User: The target is an OB-fold putative lipoprotein from Xanthomonadaceae: MSPISTLLILAAAAHAQPPLAVDSTVLLAAYTRDADAADRRYMGQRLRVTGVVAEEPALYRRSPLLALEGTGIHDRPVAVLDPARKEELAGLRTGQQVTLDCLGNGHVSSTPMLKNCTLVHTAP

The starting design is a 76-residue minibinder: MEEDLSEFEYKGLVFYVYEEGDTYYAEGRDEDDLDKIIYTLVLEKGSKKAKFVSVEDEEIFKRHKSIAIAALALEN

The two are predicted to dock like this:
Amino acid sequence: MSPISTLLILAAAAHAQPPLAVDSTVLLAAYTRDADAADRRYMGQRLRVTGVVAEEPALYRRSPLLALEGTGIHDRPVAVLDPARKEELAGLRTGQQVTLDCLGNGHVSSTPMLKNCTLVHTAP
Amino acid sequence: MEEDLSEFEYKGLVFYVYEEGDTYYAEGRDEDDLDKIIYTLVLEKGSKKAKFVSVEDEEIFKRHKSIAIAALALEN
Repeated sequence: MSPISTLLILAAAAHAQPPLAVDSTVLLAAYTRDADAADRRYMGQRLRVTGVVAEEPALYRRSPLLALEGTGIHDRPVAVLDPARKEELAGLRTGQQVTLDCLGNGHVSSTPMLKNCTLVHTAP
Repeated sequence: MEEDLSEFEYKGLVFYVYEEGDTYYAEGRDEDDLDKIIYTLVLEKGSKKAKFVSVEDEEIFKRHKSIAIAALALEN
């Protein structure tokens, strides 16, 4: 087994990093505690976010916005979906658990932002 | 000079999103009375901290807070 073959295997693994799994409530709690530390962990990372739909999706400039339950009644991470994916939101309801693949996109006022989100799974 | 960016409806309010100088605004008005401003969310360009300016009950705006912040963050 040549050393070159081993290096190719490692390089392939590095190109296909699995998404970091995180609950929406954990994500919000991290940003509330220390937004700079949370950005170092989550911003620019591929995230698999699981959360409860807190409110009906909104549209802004044709982009669907999905608020997920956070740690308080009204403090919520917001996931932004591609406008081409607005049909995926048609069946989502408040209280429904979803799993999204997103990129971490920092925060404003400790509100975590997620972008390029795609719907992976829904639960009744 | 005020420059209109977008508007959207969300949970009983119509939000007018605009910029003036170095600042973005999301002004939430009652959908049944557009002369009535419920609150305005203010974000200076490049800032990570939004400010709330309210003329009504503070508990009402909390229902829209995350979405209004997200709208402004998308402009910034």

Where do they meet?

Reply: The binder's helix lies across target strands bearing Y60, L65, V78, V80, V108 and M113, and reaches the target loop from H74 to R76. The binder's first strand runs beside target A58, Y60 and R61, while a binder loop hydrogen-bonds to target S109. Every structure and binding effect described here is computed, not measured.

User: What does Y10I do to the starting design?

Reply: It underperforms in silico, so the start remains the working design. In the binder's first strand, isoleucine still rests against target A58, as tyrosine does. Binder R63 gains a backbone hydrogen bond to target R76, but binder K11 and I69 lose touch with target E55 and T111, respectively. The larger aromatic ring may seat this edge better.

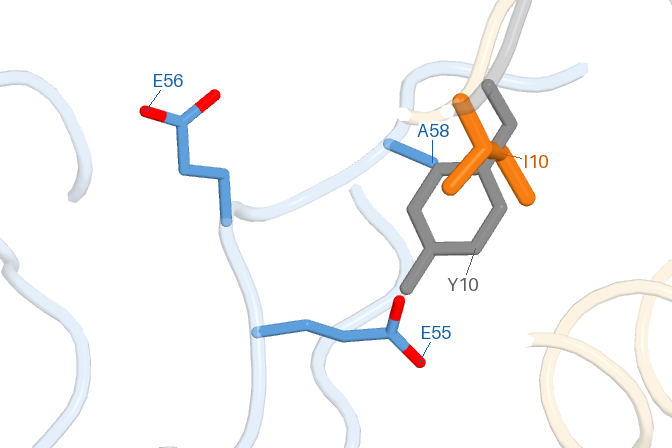
Y10I beside target E55, E56 and A58, with the old side chain in gray, the new one in orange and target residues in blue. Dashes in these pictures mark polar contacts in a single prediction; the text counts only contacts that most of the models share.

User: How does A70I fare?

Reply: Predicted binding is about the same, and alanine stays. From the helix, isoleucine keeps alanine's contacts with target V78 and M113 and adds target T111, which binder I69 gives up. That looks like an even trade between neighbors.

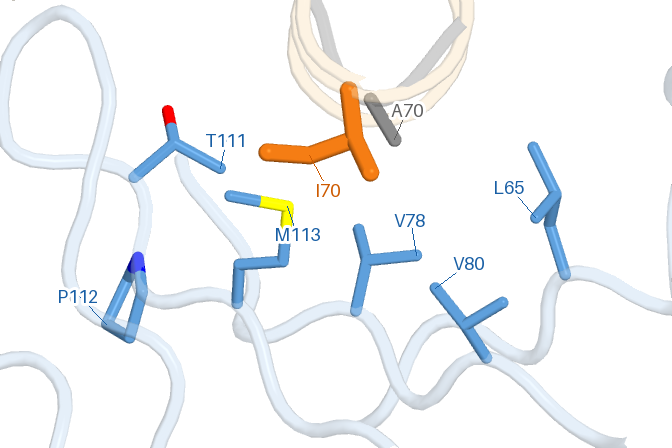
A70I among target L65, V78, V80, T111 and M113.

User: And F52P?

Reply: This variant is a better predicted binder and becomes the working design. Position 52 lies in the binder's fifth strand, where neither residue makes lasting contact with the target. Elsewhere, binder Y10 gains a hydrogen bond to the backbone of target E56, while binder S66 and I67 lose their packing against target R76 and V78, respectively. Proline restricts the backbone and might adjust the fold, but the contacts do not explain the gain.

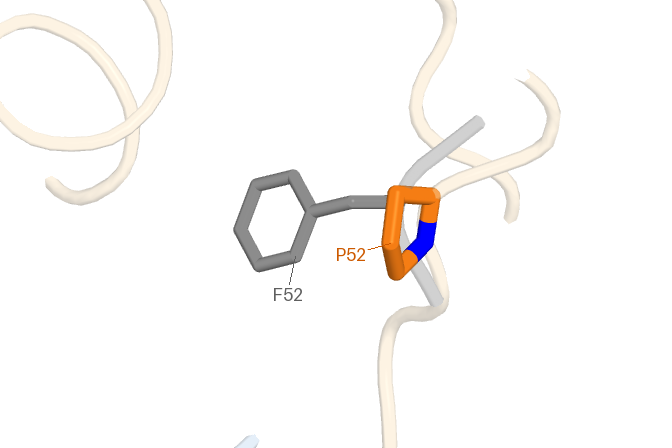
F52P, with no target residue near enough to be drawn.

User: What happens with S66Y?

Reply: It ties with the working design in silico and is set aside. On the helix, serine hydrogen-bonds to the backbone of target R76, whereas tyrosine lies against target A67 and R76. Binder K11 gains a salt bridge to target E55 and binder L43 meets target V108, but binder Y10 loses hydrogen bonds to target E55 and E56. The gains and losses may cancel.

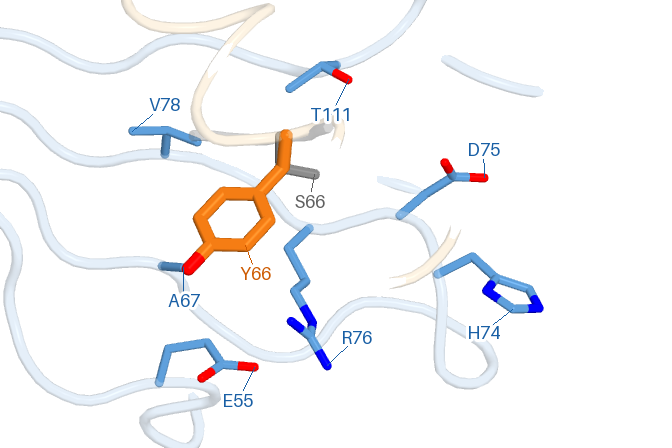
S66Y near target A67, H74, D75, R76 and V78.

User: What about E75F?

Reply: The substitution is predicted to destabilize the complex, so glutamate stays. Near the end of the helix, binder E75 rests against target Y60, hydrogen-bonds to it and forms a salt bridge with target R61. Phenylalanine touches R61 and makes a backbone hydrogen bond to it, but loses Y60. Binder D4 picks up a salt bridge to that arginine, while binder L5 loses its backbone bond there. A carboxylate probably suits this spot because it can satisfy both a hydroxyl and a positive charge.

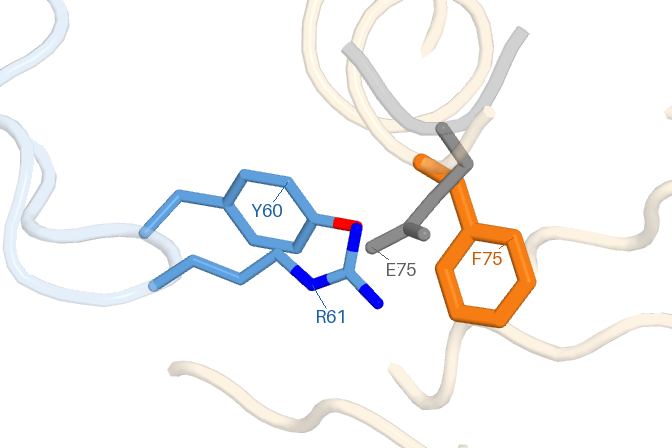
E75F beside target Y60 and R61.

User: How does K11A/V42S compare?

Reply: The pair outperforms the working design in silico, and both substitutions carry forward. Binder loop position 11 only grazes target E55 as either lysine or alanine, and position 42, in the fourth strand, has no persistent target contact before or after. The shifts come elsewhere: binder F8 meets target A58, binder H64 meets target E55, and binder S66 again lies against target R76. Binder Y10 loses its bond to target E56, and binder I67 leaves target A58. The binder may settle differently, but neither substitution can be credited alone.

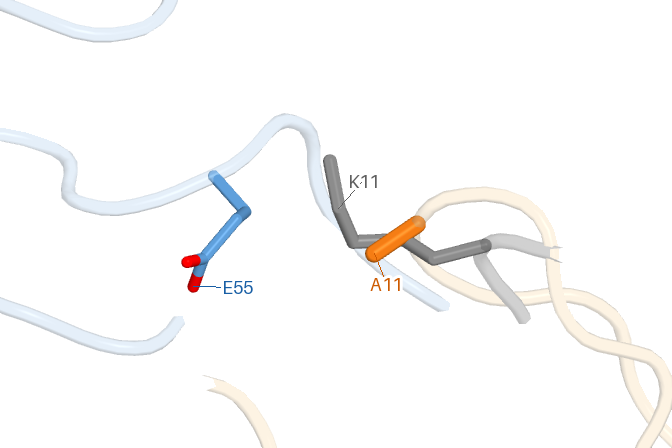
K11A next to target E55.

User: What does K49R do?

Reply: It makes no appreciable difference to predicted binding, so lysine stays. Both residues are long and positively charged, and from this binder loop both merely brush target V108 and S109.

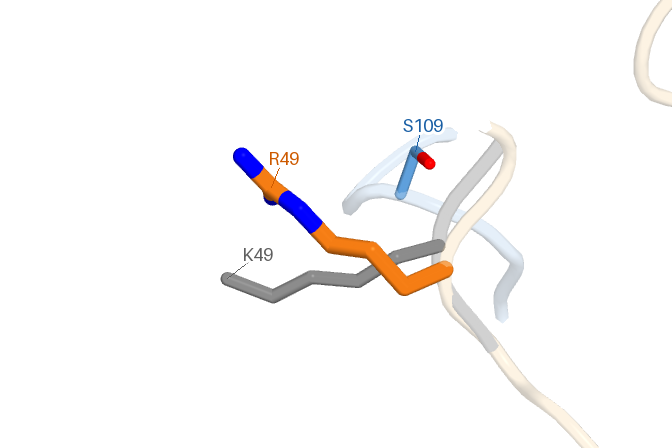
K49R next to target S109.

User: And the step to H64T?

Reply: It is predicted to stabilize the complex and joins the working design. Histidine on the helix touches and hydrogen-bonds to target E55. Threonine makes no lasting target contact, but its binder neighbor R63 now forms a salt bridge with E55. A plausible reading is that the smaller side chain lets arginine, a better charge partner, reach the glutamate.

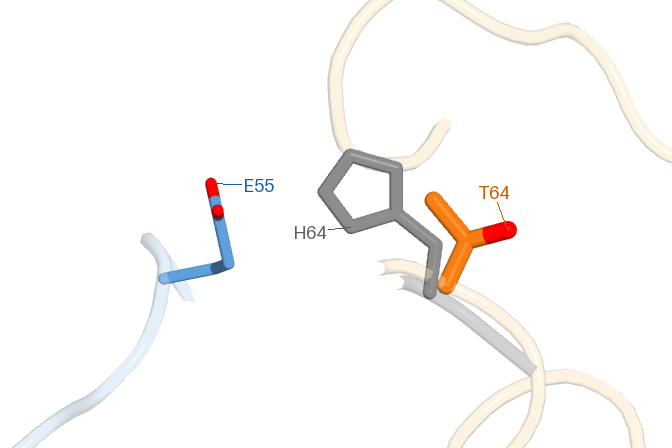
H64T with target E55.

User: What comes of E9K/I69Q?

Reply: The pair performs about the same in silico, and neither is kept. Binder position 9, in the first strand, only skims target A58 with either charge. On the helix, glutamine preserves isoleucine's contact with target V108 and adds a hydrogen bond to target T111, while binder K48 meets target H107. The new bond may only repay the cost of taking a polar group out of water, though the two effects are not separated.

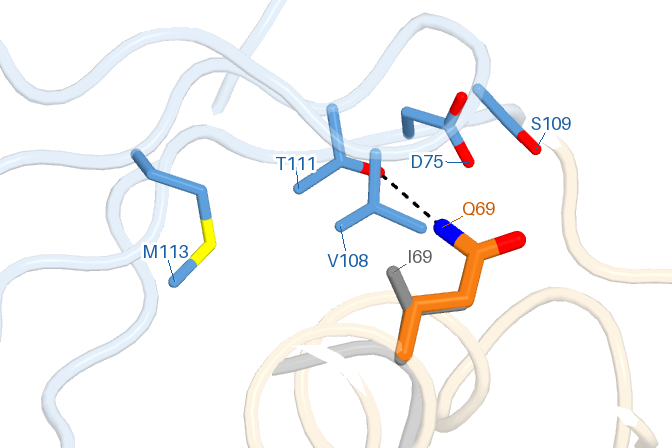
I69Q near target V108, S109, T111 and M113.

User: How about F8Y?

Reply: Predicted binding holds level, and phenylalanine remains. Either ring in the first strand lies against target Y60. Tyrosine loses target A58, while binder I69 gains target M113. The added hydroxyl finds no hydrogen-bond partner on the target, which may be why it brings no benefit.

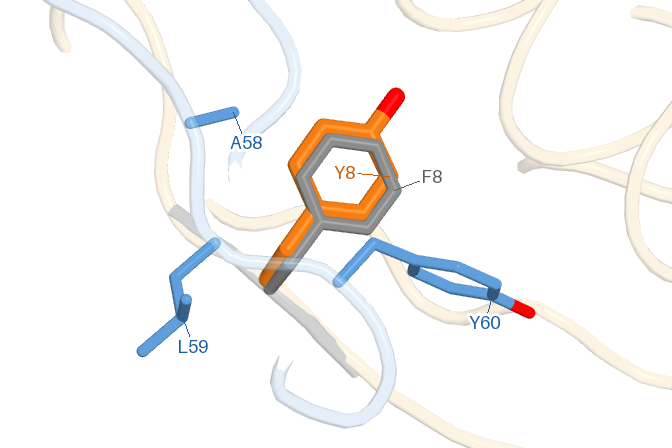
F8Y beside target A58, L59 and Y60.

User: What is the result of K62Y/A71L?

Reply: This is a poorer predicted binder, and the working design stands. Both helix positions keep their partners, target H74 for position 62 and target Y60 for position 71. Despite some new contacts, such as binder F8 with target L59, binder L5 loses its backbone bond to target R61, binder R63 its salt bridge to target E55, and binder E75 its packing against target Y60. This step alone cannot show which substitution is responsible.

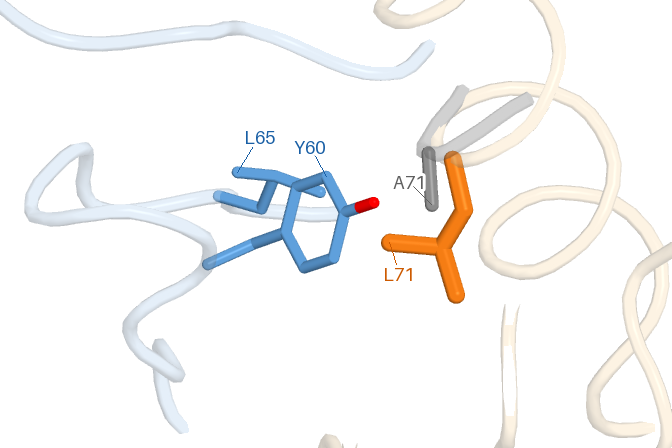
A71L, from the K62Y/A71L pair, with target Y60 and L65.

User: And A71L by itself?

Reply: It also underperforms in silico, so leucine is enough to do harm, and alanine stays. Leucine still touches target Y60, but contacts along the binder's first strand change: L5 and S6 lose interactions with target R61, Y10 leaves target A58, and F8 picks up target L59. The extra bulk probably crowds the place where helix and strand meet around target Y60.

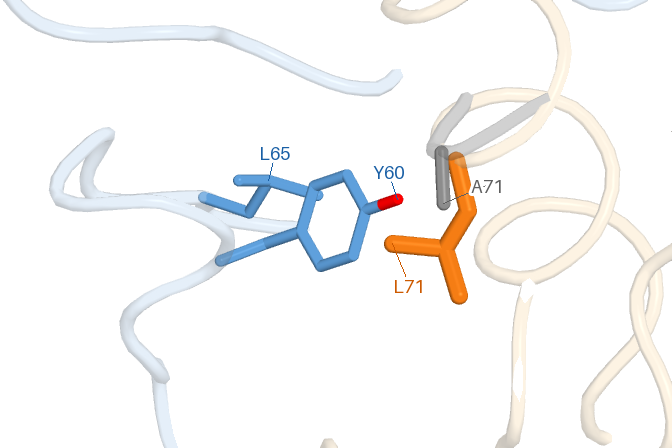
A71L alone, with target Y60 and L65.

User: What does V53E change?

Reply: The prediction is essentially unmoved, and valine is retained. Neither residue at this position in the binder's fifth strand holds a target contact, so the new charge presumably has little to act on across the interface.

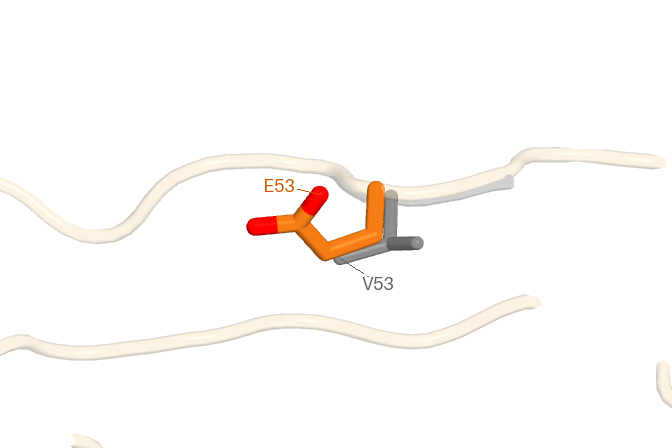
V53E, with no target residue close enough to show.

User: How does S66A do?

Reply: It is a comparable predicted binder and is not adopted. Alanine still rests against target R76 but cannot make serine's hydrogen bond to that residue's backbone. Since tyrosine also gives up the bond without a net penalty, the bond appears dispensable.

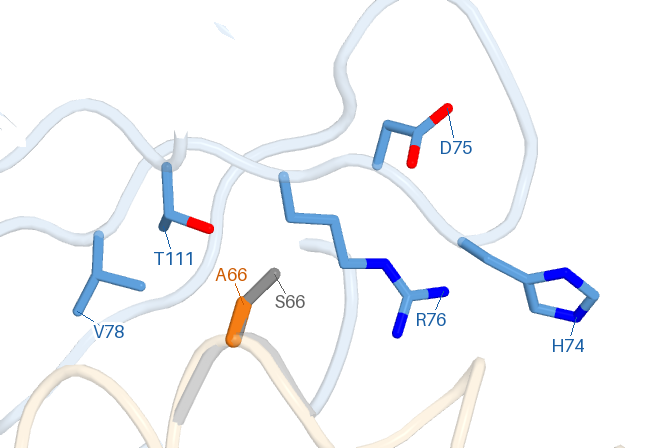
S66A near target H74, D75, R76 and V78.

User: What about K62E?

Reply: The modelled complex is about as stable as before, and lysine stays. Glutamate keeps the helix's contact with target H74, although it brings a negative charge close to target D75. Water around this target loop may soften the repulsion.

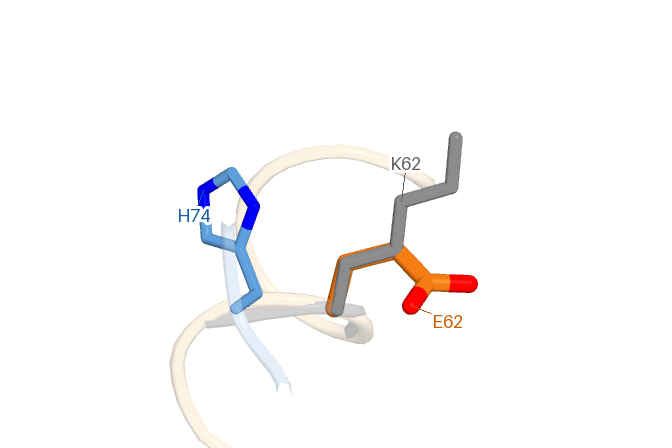
K62E beside target H74.

User: And A70Y?

Reply: It comes out even in silico, so alanine remains. Tyrosine keeps target V78 and M113, reaches target V80 and L114, and hydrogen-bonds to target N105 and the L114 backbone. Binder A73 also meets target M113. The contacts do not explain why all this brings no gain. Together with A70I, it suggests that this position has room for bulk but no need of it.

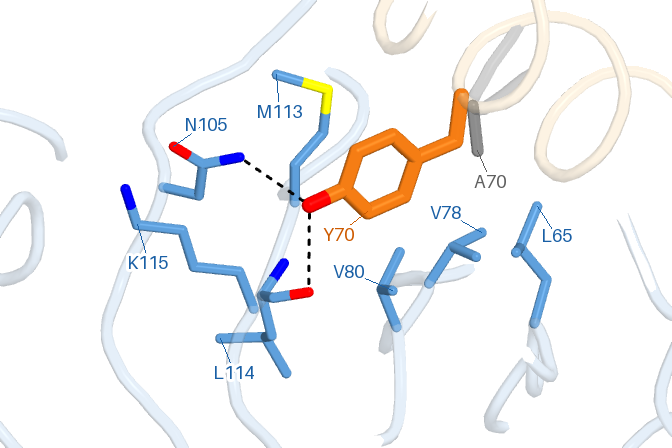
A70Y among target V78, V80, N105, M113 and L114.

User: How does S6V turn out?

Reply: Predicted binding is much the same, and serine is kept. Valine in the first strand touches target Y60 and R61 as serine does, though binder L5 loses its backbone bond to R61. That bond also disappears with E75F and A71L, so its loss alone is unlikely to explain their poorer showing.

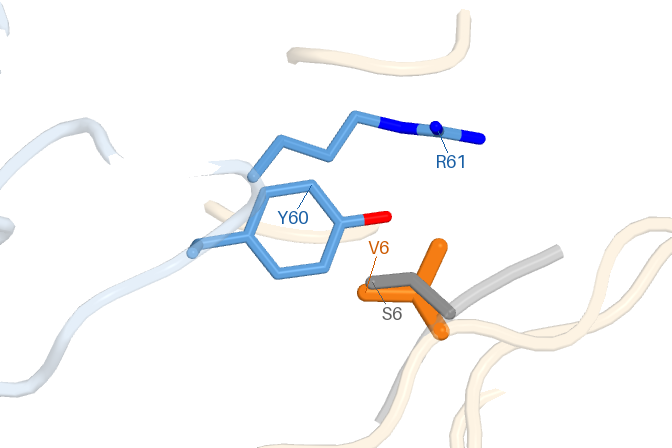
S6V beside target Y60 and R61.

User: Which design is best overall?

Reply: The working design carrying K11A/V42S/F52P/H64T is a far better predicted binder than the start, and its interface is modelled with confidence. Its sequence is: MEEDLSEFEYAGLVFYVYEEGDTYYAEGRDEDDLDKIIYTLSLEKGSKKAKPVSVEDEEIFKRTKSIAIAALALEN

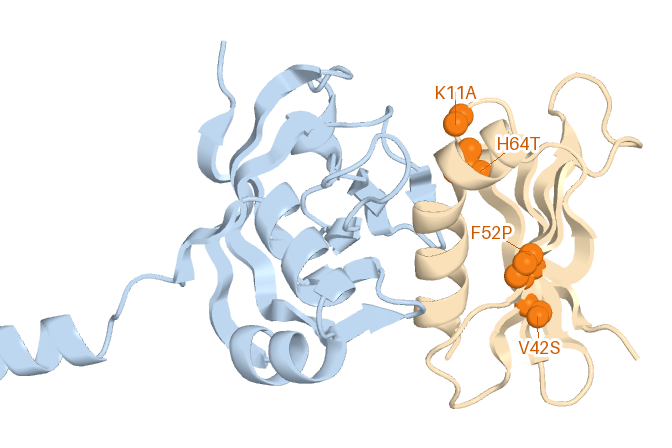
The whole final complex, with the target in pale blue, the binder in pale orange and the K11A/V42S/F52P/H64T side chains as orange spheres.

User: What does this target want from a binder?

Reply: The predictions favor a helix with a nonpolar face, where binder I67, I69, A70 and L74 cover target L65, V78, V80, V108 and M113. Target Y60 is surrounded by binder S6, F8, V17, A71, L74 and E75. Here they favor a small residue at binder position 71 and a glutamate at 75 that also pairs with target R61, with tyrosine preferred to isoleucine at binder position 10.

At the rim, the favored design pairs binder R63 with target E55 and binder K65 with target D75, with threonine rather than histidine at binder position 64. The backbone of binder K48 and A50 holds target S109. Binder P52 and the combination of A11 and S42 are favored too, apparently for indirect reasons.

The choices to avoid in the binder are leucine at 71, phenylalanine at 75 and isoleucine at 10. Positions 66 and 70 accept both small and large side chains, but added contacts there bring no predicted gain in binding.